# Designing a minibinder against dihydropteroate synthase

The target is dihydropteroate synthase from Mahella, or possibly one domain of it, and the binder is a 63-residue helical miniprotein.

Target sequence: MVSLTKSIDLAQAKELLKSVGVKSPLAIDIMAKKMIHLLIRLSDVPPMAANIIKQEMLAIGGDAAVSHGALDLSVDKTDVLIMGTYDQILKALPQIKLQPFGLKRICAEIEKALAADGLPPNKEDGTVDR

Starting design: MFRFARLLRRLVRTYKENGYSGEEILRIFFKMLSALPEEGASPEEVEDFRRSFFDAFREIILS

Nothing here is measured: the structures are computed, and so is every judgement about binding.

The binder's first helix lies across the target helix bearing Ile52, Gln55, Glu56 and Ala59. Its second helix reaches target Met48 and two target loops, one carrying Leu71 to Leu73, the other Gln99 to Gly102. Each step mutates the baseline, meaning the best binder so far.

## Step 1

Q: Are R6M, L7M and E39M together predicted to strengthen or weaken binding?

A: They are predicted to weaken it. Binder Arg6 forms a salt bridge with target Glu56, Leu7 rests against target Ile52 and Gln55, and Glu39 hydrogen-bonds to the target's Gly102 backbone. Methionine can replace neither polar link, a plausible cost, but the variant has no reliable placement to inspect.

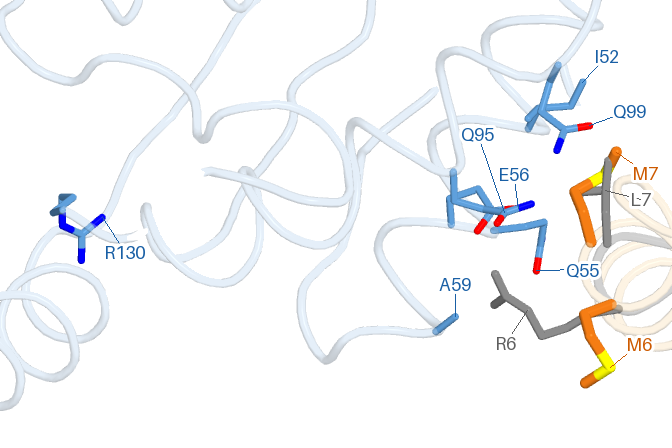
L7M and R6M near target Ile52, Gln55 and Glu56, with old side chains gray, new ones orange and target residues blue. These views use one predicted model apiece and draw its polar contacts as dashes; a bond that most other predictions lack is treated as absent in the text.

## Step 2

Q: How do F2R, Y15W and Y20F affect the predicted favourability of binding?

A: It goes down. In the baseline, Phe2 covers target Leu98 to Pro100, Tyr15 hydrogen-bonds to the target's Leu71 backbone, and Tyr20 touches target Asp72. Losing a nonpolar ring and both hydroxyls could matter, though the new arrangement is too uncertain to tell.

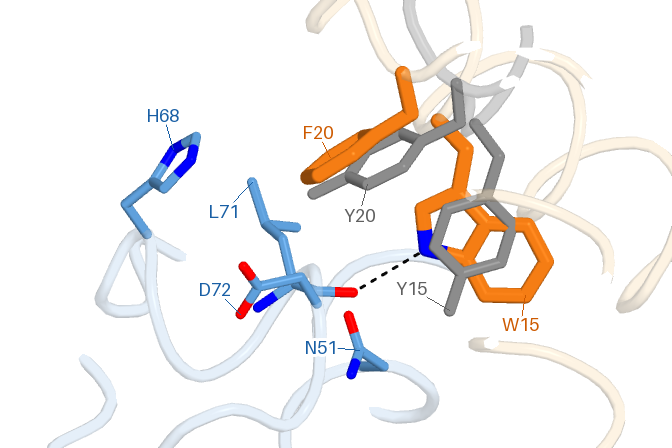
Y20F and Y15W with target Asn51, His68, Leu71 and Asp72.

## Step 3

Q: What is the predicted verdict on Y15G, I28V and L36Q?

A: Strongly detrimental, with no dependable docking. Glycine removes the binder's Tyr15 side chain and tends to destabilize helices. Valine shortens Ile28, which meets target Asp72 and Leu73, while glutamine makes Leu36 polar beside target Pro100 and Phe101. Each may erode the fit.

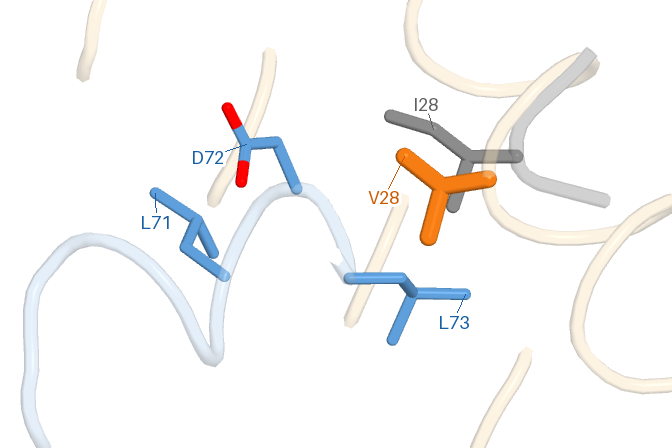
I28V, laid onto the baseline's pose, with target Leu71, Asp72 and Leu73.

## Step 4

Q: Should F2Y, R10H and Y20F strengthen or weaken modelled binding?

A: Modelled binding weakens, and the binder's position is unclear. Its Arg10 normally stretches along target Gln55 and Ala59, hydrogen-bonding to the Gln55 backbone. Histidine may be too short for this, but the hydroxyl added at binder position 2 and the one removed at 20 could also contribute.

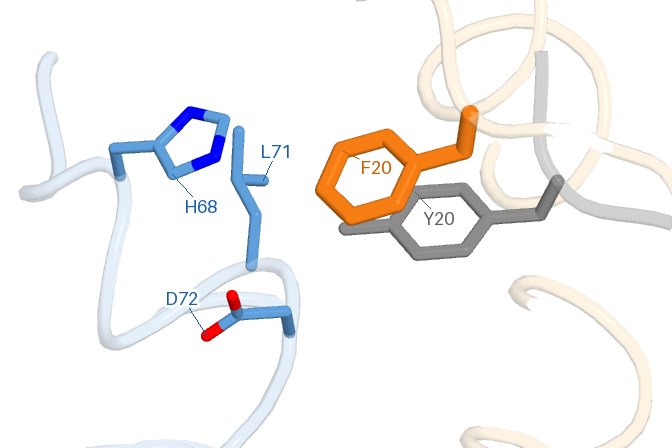
Y20F with target His68, Leu71 and Asp72.

## Step 5

Q: What does M32Y do to the computed favourability of binding?

A: It rises greatly. On the binder's second helix, Met32 touches only target Met48. Tyr32 keeps that contact, extends to target Leu73 and Phe101, and hydrogen-bonds to target Asn51. Binder Thr14 also gains contact with target Leu71.

This lone mutation earns the credit. Tyrosine probably suits the site because its ring spans nonpolar groups from both target loops while its hydroxyl finds a polar partner. M32Y joins the baseline.

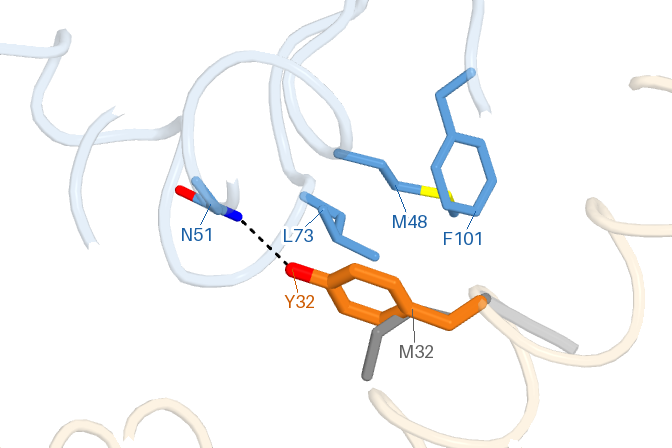
M32Y among target Met48, Asn51, Leu73 and Phe101.

## Step 6

Q: How do the predictions judge F4Y, L7F and L36Y?

A: As detrimental. Binder Tyr4 stays against target Gln99 and Pro100. Phe7 keeps target Ile52 and trades Gln55 for Glu56 and Gln99. Tyr36 keeps target Pro100 but loses Phe101, although binder Ala35 gains that ring. With gains and losses mixed, the contacts offer no clear cause.

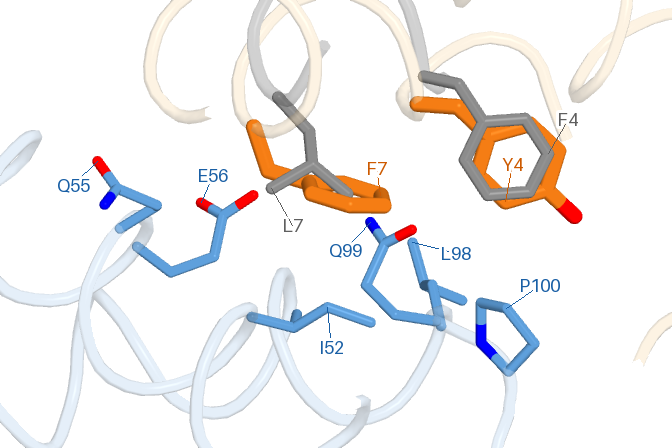
L7F and F4Y with target Ile52, Gln55, Glu56, Gln99 and Pro100.

## Step 7

Q: Is the M1S, L7F and L36Y variant expected to bind more strongly or more weakly?

A: More strongly, by prediction. Binder Phe7 again meets target Ile52, Glu56 and Gln99, but Tyr36 now holds both Pro100 and Phe101. Binder Arg3 adds a backbone hydrogen bond to target Gln99.

Fuller coverage of this loop may help. Yet the variant differs from step 6 only at binder positions 1 and 4, and neither Met1 nor Ser1 steadily touches the target, so the reversal is hard to explain. All three mutations enter the baseline.

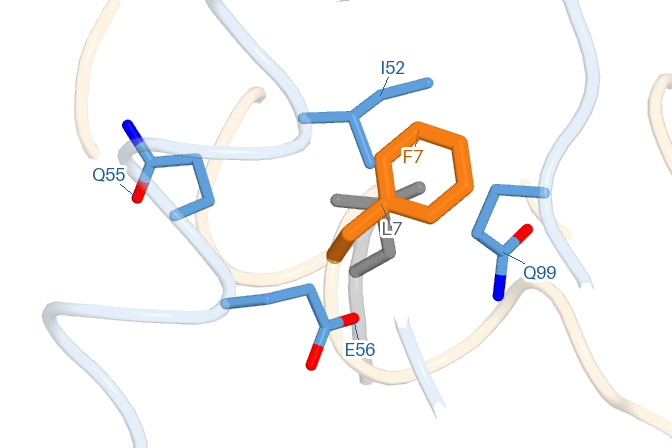
L7F with target Ile52, Gln55, Glu56 and Gln99.

## Step 8

Q: How does predicted favourability respond to L11I, N18Y and F49A?

A: It falls sharply. Binder Ile11 only grazes target Gln55, where leucine made firmer contact. Tyr18 keeps target Leu71 and adds a hydrogen bond to Lys54. On the binder's third helix, Ala49 loses the contact Phe49 made with target Phe101. Removing that ring may cost more than the new bond supplies, though no mutation is isolated.

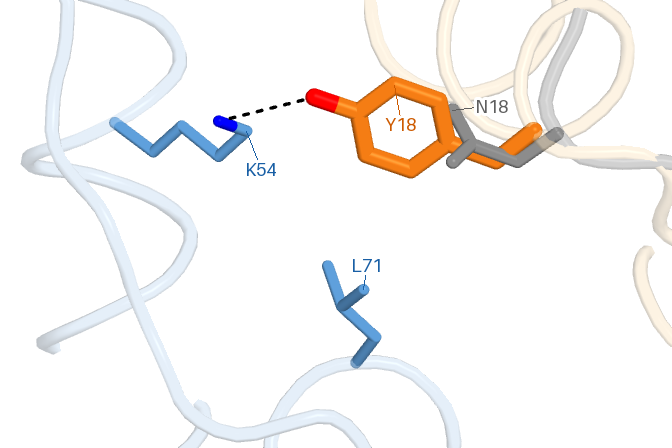
N18Y with target Lys54 and Leu71, the old binder laid onto the new pose.

## Step 9

Q: What is the computed verdict on Y15R?

A: Strongly detrimental. Like tyrosine, binder Arg15 touches target Leu71 and bonds to its backbone, and it adds a hydrogen bond to target Asn51. Elsewhere, binder Phe7 shifts from target Glu56 and Gln99 to Asn51 and Gln55.

The contacts alone do not explain so large a drop. Perhaps a rigid, neutral ring fits here better than a flexible chain whose charge is costly to bury.

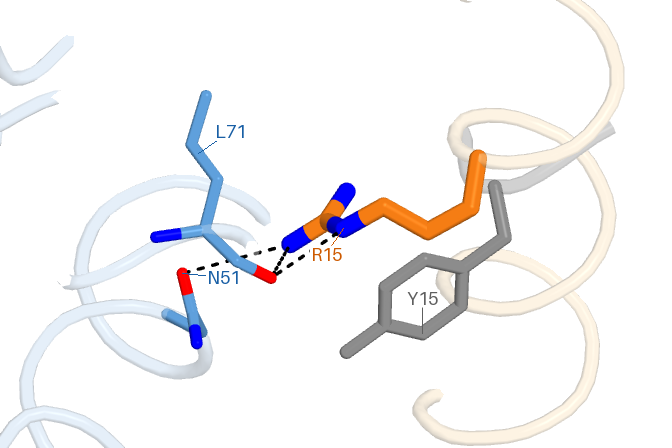
Y15R with target Asn51 and Leu71.

## Step 10

Q: Do F7T, Y32D and Y36Q strengthen or weaken predicted binding?

A: They weaken it greatly, leaving no trustworthy pose. Smaller polar groups replace the binder rings that cover target Ile52, Met48, Leu73, Pro100 and Phe101. These nonpolar surfaces probably lose their cover, and aspartate brings a charge among them.

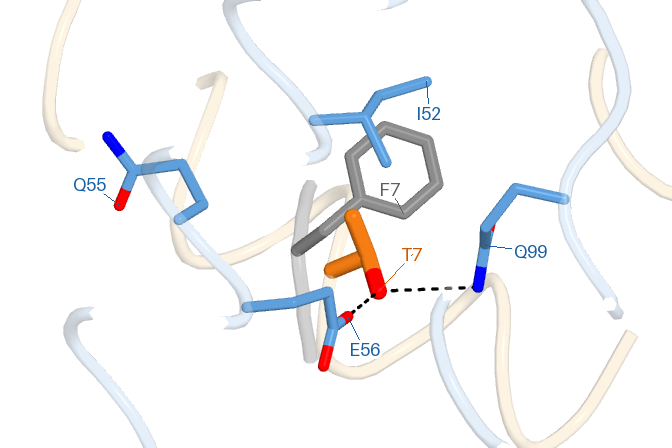
F7T with target Ile52, Gln55, Glu56 and Gln99.

## Step 11

Q: Where do F4H, I28S and Y32H take the modelled favourability of binding?

A: Far down. Binder His4 hydrogen-bonds to target Gln99, which Phe4 only brushed, but Ser28 loses Ile28's contact with target Leu73. His32 bonds to the target's Ala70 and Leu71 backbone while giving up Asn51 and Phe101. The new hydrogen bonds apparently cannot make up for the lost packing.

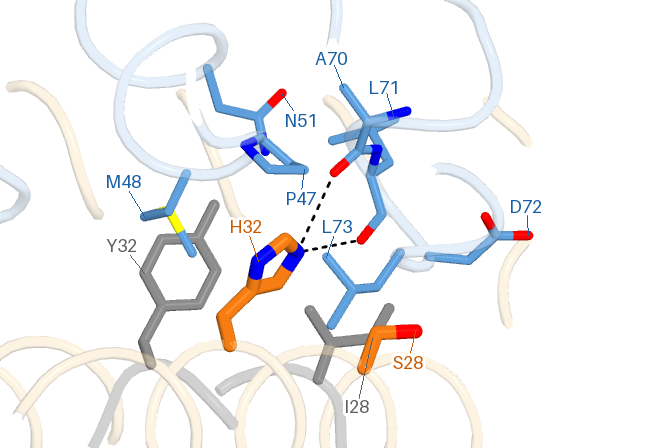
Y32H and I28S with target Met48, Asn51, Ala70, Leu71 and Leu73.

## Step 12

Q: What verdict do the predictions give Y15M, Y20F and Y32M?

A: Strongly detrimental. Binder Met15 loses the backbone bond to target Leu71 and hardly reaches that residue. Phe20 keeps target Asp72 and adds His68 and Leu71. Met32 retains target Met48 and Leu73 but loses Phe101 and the Asn51 bond. Undoing step 5 likely accounts for part of the decline.

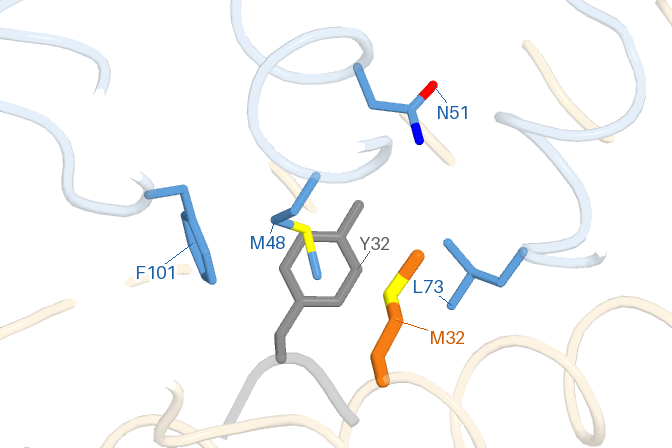
Y32M with target Met48, Asn51, Leu73 and Phe101.

## Step 13

Q: Are Y15V, K31Y and E39M predicted to tighten or loosen binding?

A: The prediction is much looser binding, without a settled placement. Valine cannot supply binder Tyr15's bond to target Leu71, nor methionine Glu39's bond to the target's Phe101 backbone. Tyrosine also puts a bulky ring where binder Lys31 lies against target Leu73. Any of these could be responsible.

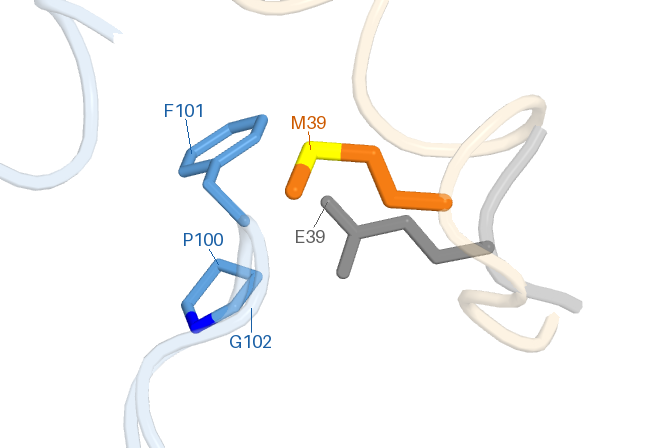
E39M, laid onto the baseline's pose, with target Pro100, Phe101 and Gly102.

## Step 14

Q: How is the expected favourability of binding affected by F7N, Y20R and A35M?

A: It drops steeply. Asparagine removes the binder's ring beside target Ile52, and arginine replaces the one beside target Asp72. Methionine may crowd the spot where binder Ala35 meets target Met48 and Phe101. The variant docks too uncertainly to check these ideas, or whether Arg20 pairs with Asp72.

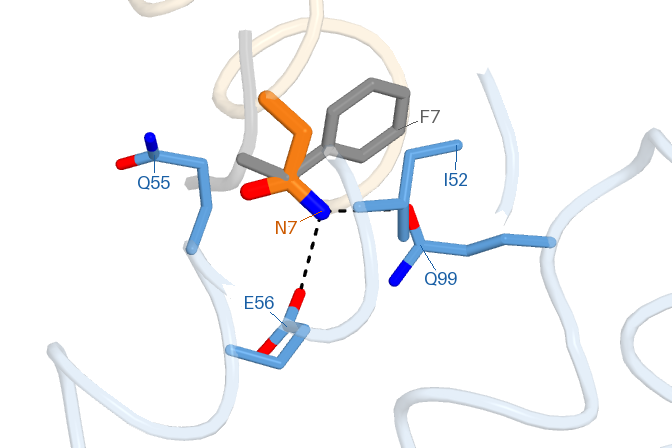
F7N with target Ile52, Gln55, Glu56 and Gln99.

## Step 15

Q: And the predicted verdict on F7M, R10M and F49L?

A: Strongly detrimental. Of Phe7's target partners, binder Met7 keeps only Ile52. Met10 still touches target Gln55 and Ala59, but loses Leu58 and the bond to the Gln55 backbone. Leu49 makes no lasting contact with target Phe101. Being nonpolar seems insufficient without the right reach and shape.

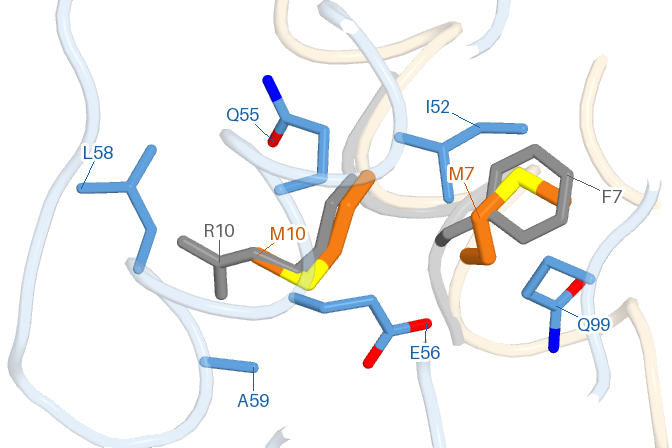
F7M and R10M with target Ile52, Gln55, Leu58 and Ala59.

## Step 16

Q: Will F4Y, L11I and A41G strengthen or weaken computed binding?

A: Computed binding strengthens. Binder Tyr4 skims target Gln99 and Pro100 as Phe4 did, Ile11 keeps leucine's contact with target Gln55, and loop position 41 still has no steady partner. The differences lie nearby: binder Phe7 moves from target Glu56 and Gln99 to Asn51 and Gln55, and Arg10 gains a further hydrogen bond to Gln55.

A better fit around Gln55 may help, although Phe7 shifts similarly in losing variants. F4Y and L11I also appear in earlier losers, so context seems to matter. All three mutations join the baseline.

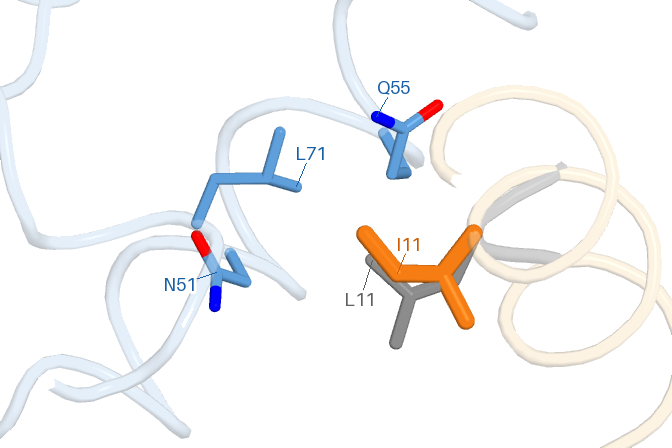
L11I with target Asn51, Gln55 and Leu71.

## Step 17

Q: What happens to predicted favourability with R6E, K31Q and E39L?

A: It declines greatly, and no convincing pose emerges. Glutamate at binder position 6 would face target Glu56, probably turning a salt bridge into repulsion. Leucine cannot make Glu39's bond to the target's Gly102 backbone, and glutamine shortens the chain beside target Leu73. Their separate costs are unknown.

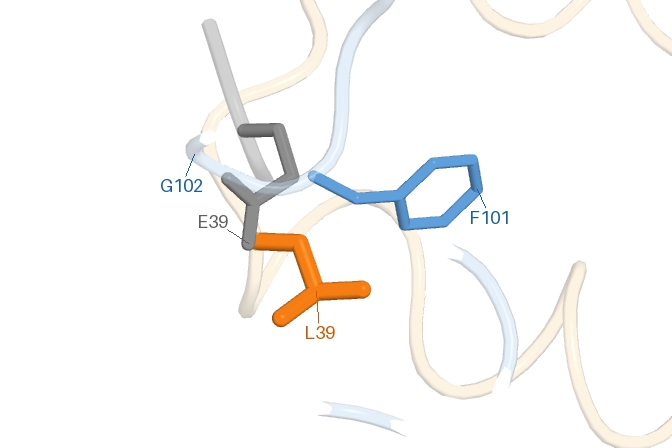
E39L with target Phe101 and Gly102.

## What this target wants

The best design comes from step 16 and carries M1S, F4Y, L7F, L11I, M32Y, L36Y and A41G. It is predicted to bind far better than the starting design, with a confidently modelled interface.

Final design: SFRYARFLRRIVRTYKENGYSGEEILRIFFKYLSAYPEEGGSPEEVEDFRRSFFDAFREIILS

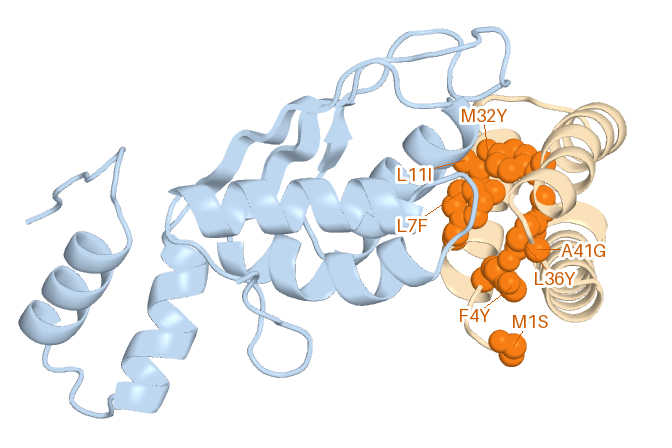
The final complex, with the target pale blue, the binder pale orange and side chains that differ from the start as orange spheres.

The predictions most clearly favor tyrosine at binder position 32, spanning target Met48, Leu73 and Phe101 and bonding to Asn51. They also favor tyrosine over arginine at 15, against target Leu71.

Other preferences rest on combined mutations and are less certain. Binder Phe7 covers target Ile52, Ile28 meets target Leu73, and Tyr36, Phe49 and the small Ala35 surround target Phe101. Polar partners complete the site: binder Arg6 for target Glu56, Arg10 and Thr14 for target Gln55, and Glu39 for the target's Gly102 backbone.

The predictions discourage shrinking the contacting rings, putting small polar groups against the nonpolar patch, and stripping away those polar partners. They favor hydrogen bonds that come with good packing, since an extra bond alone is no promise of stronger predicted binding.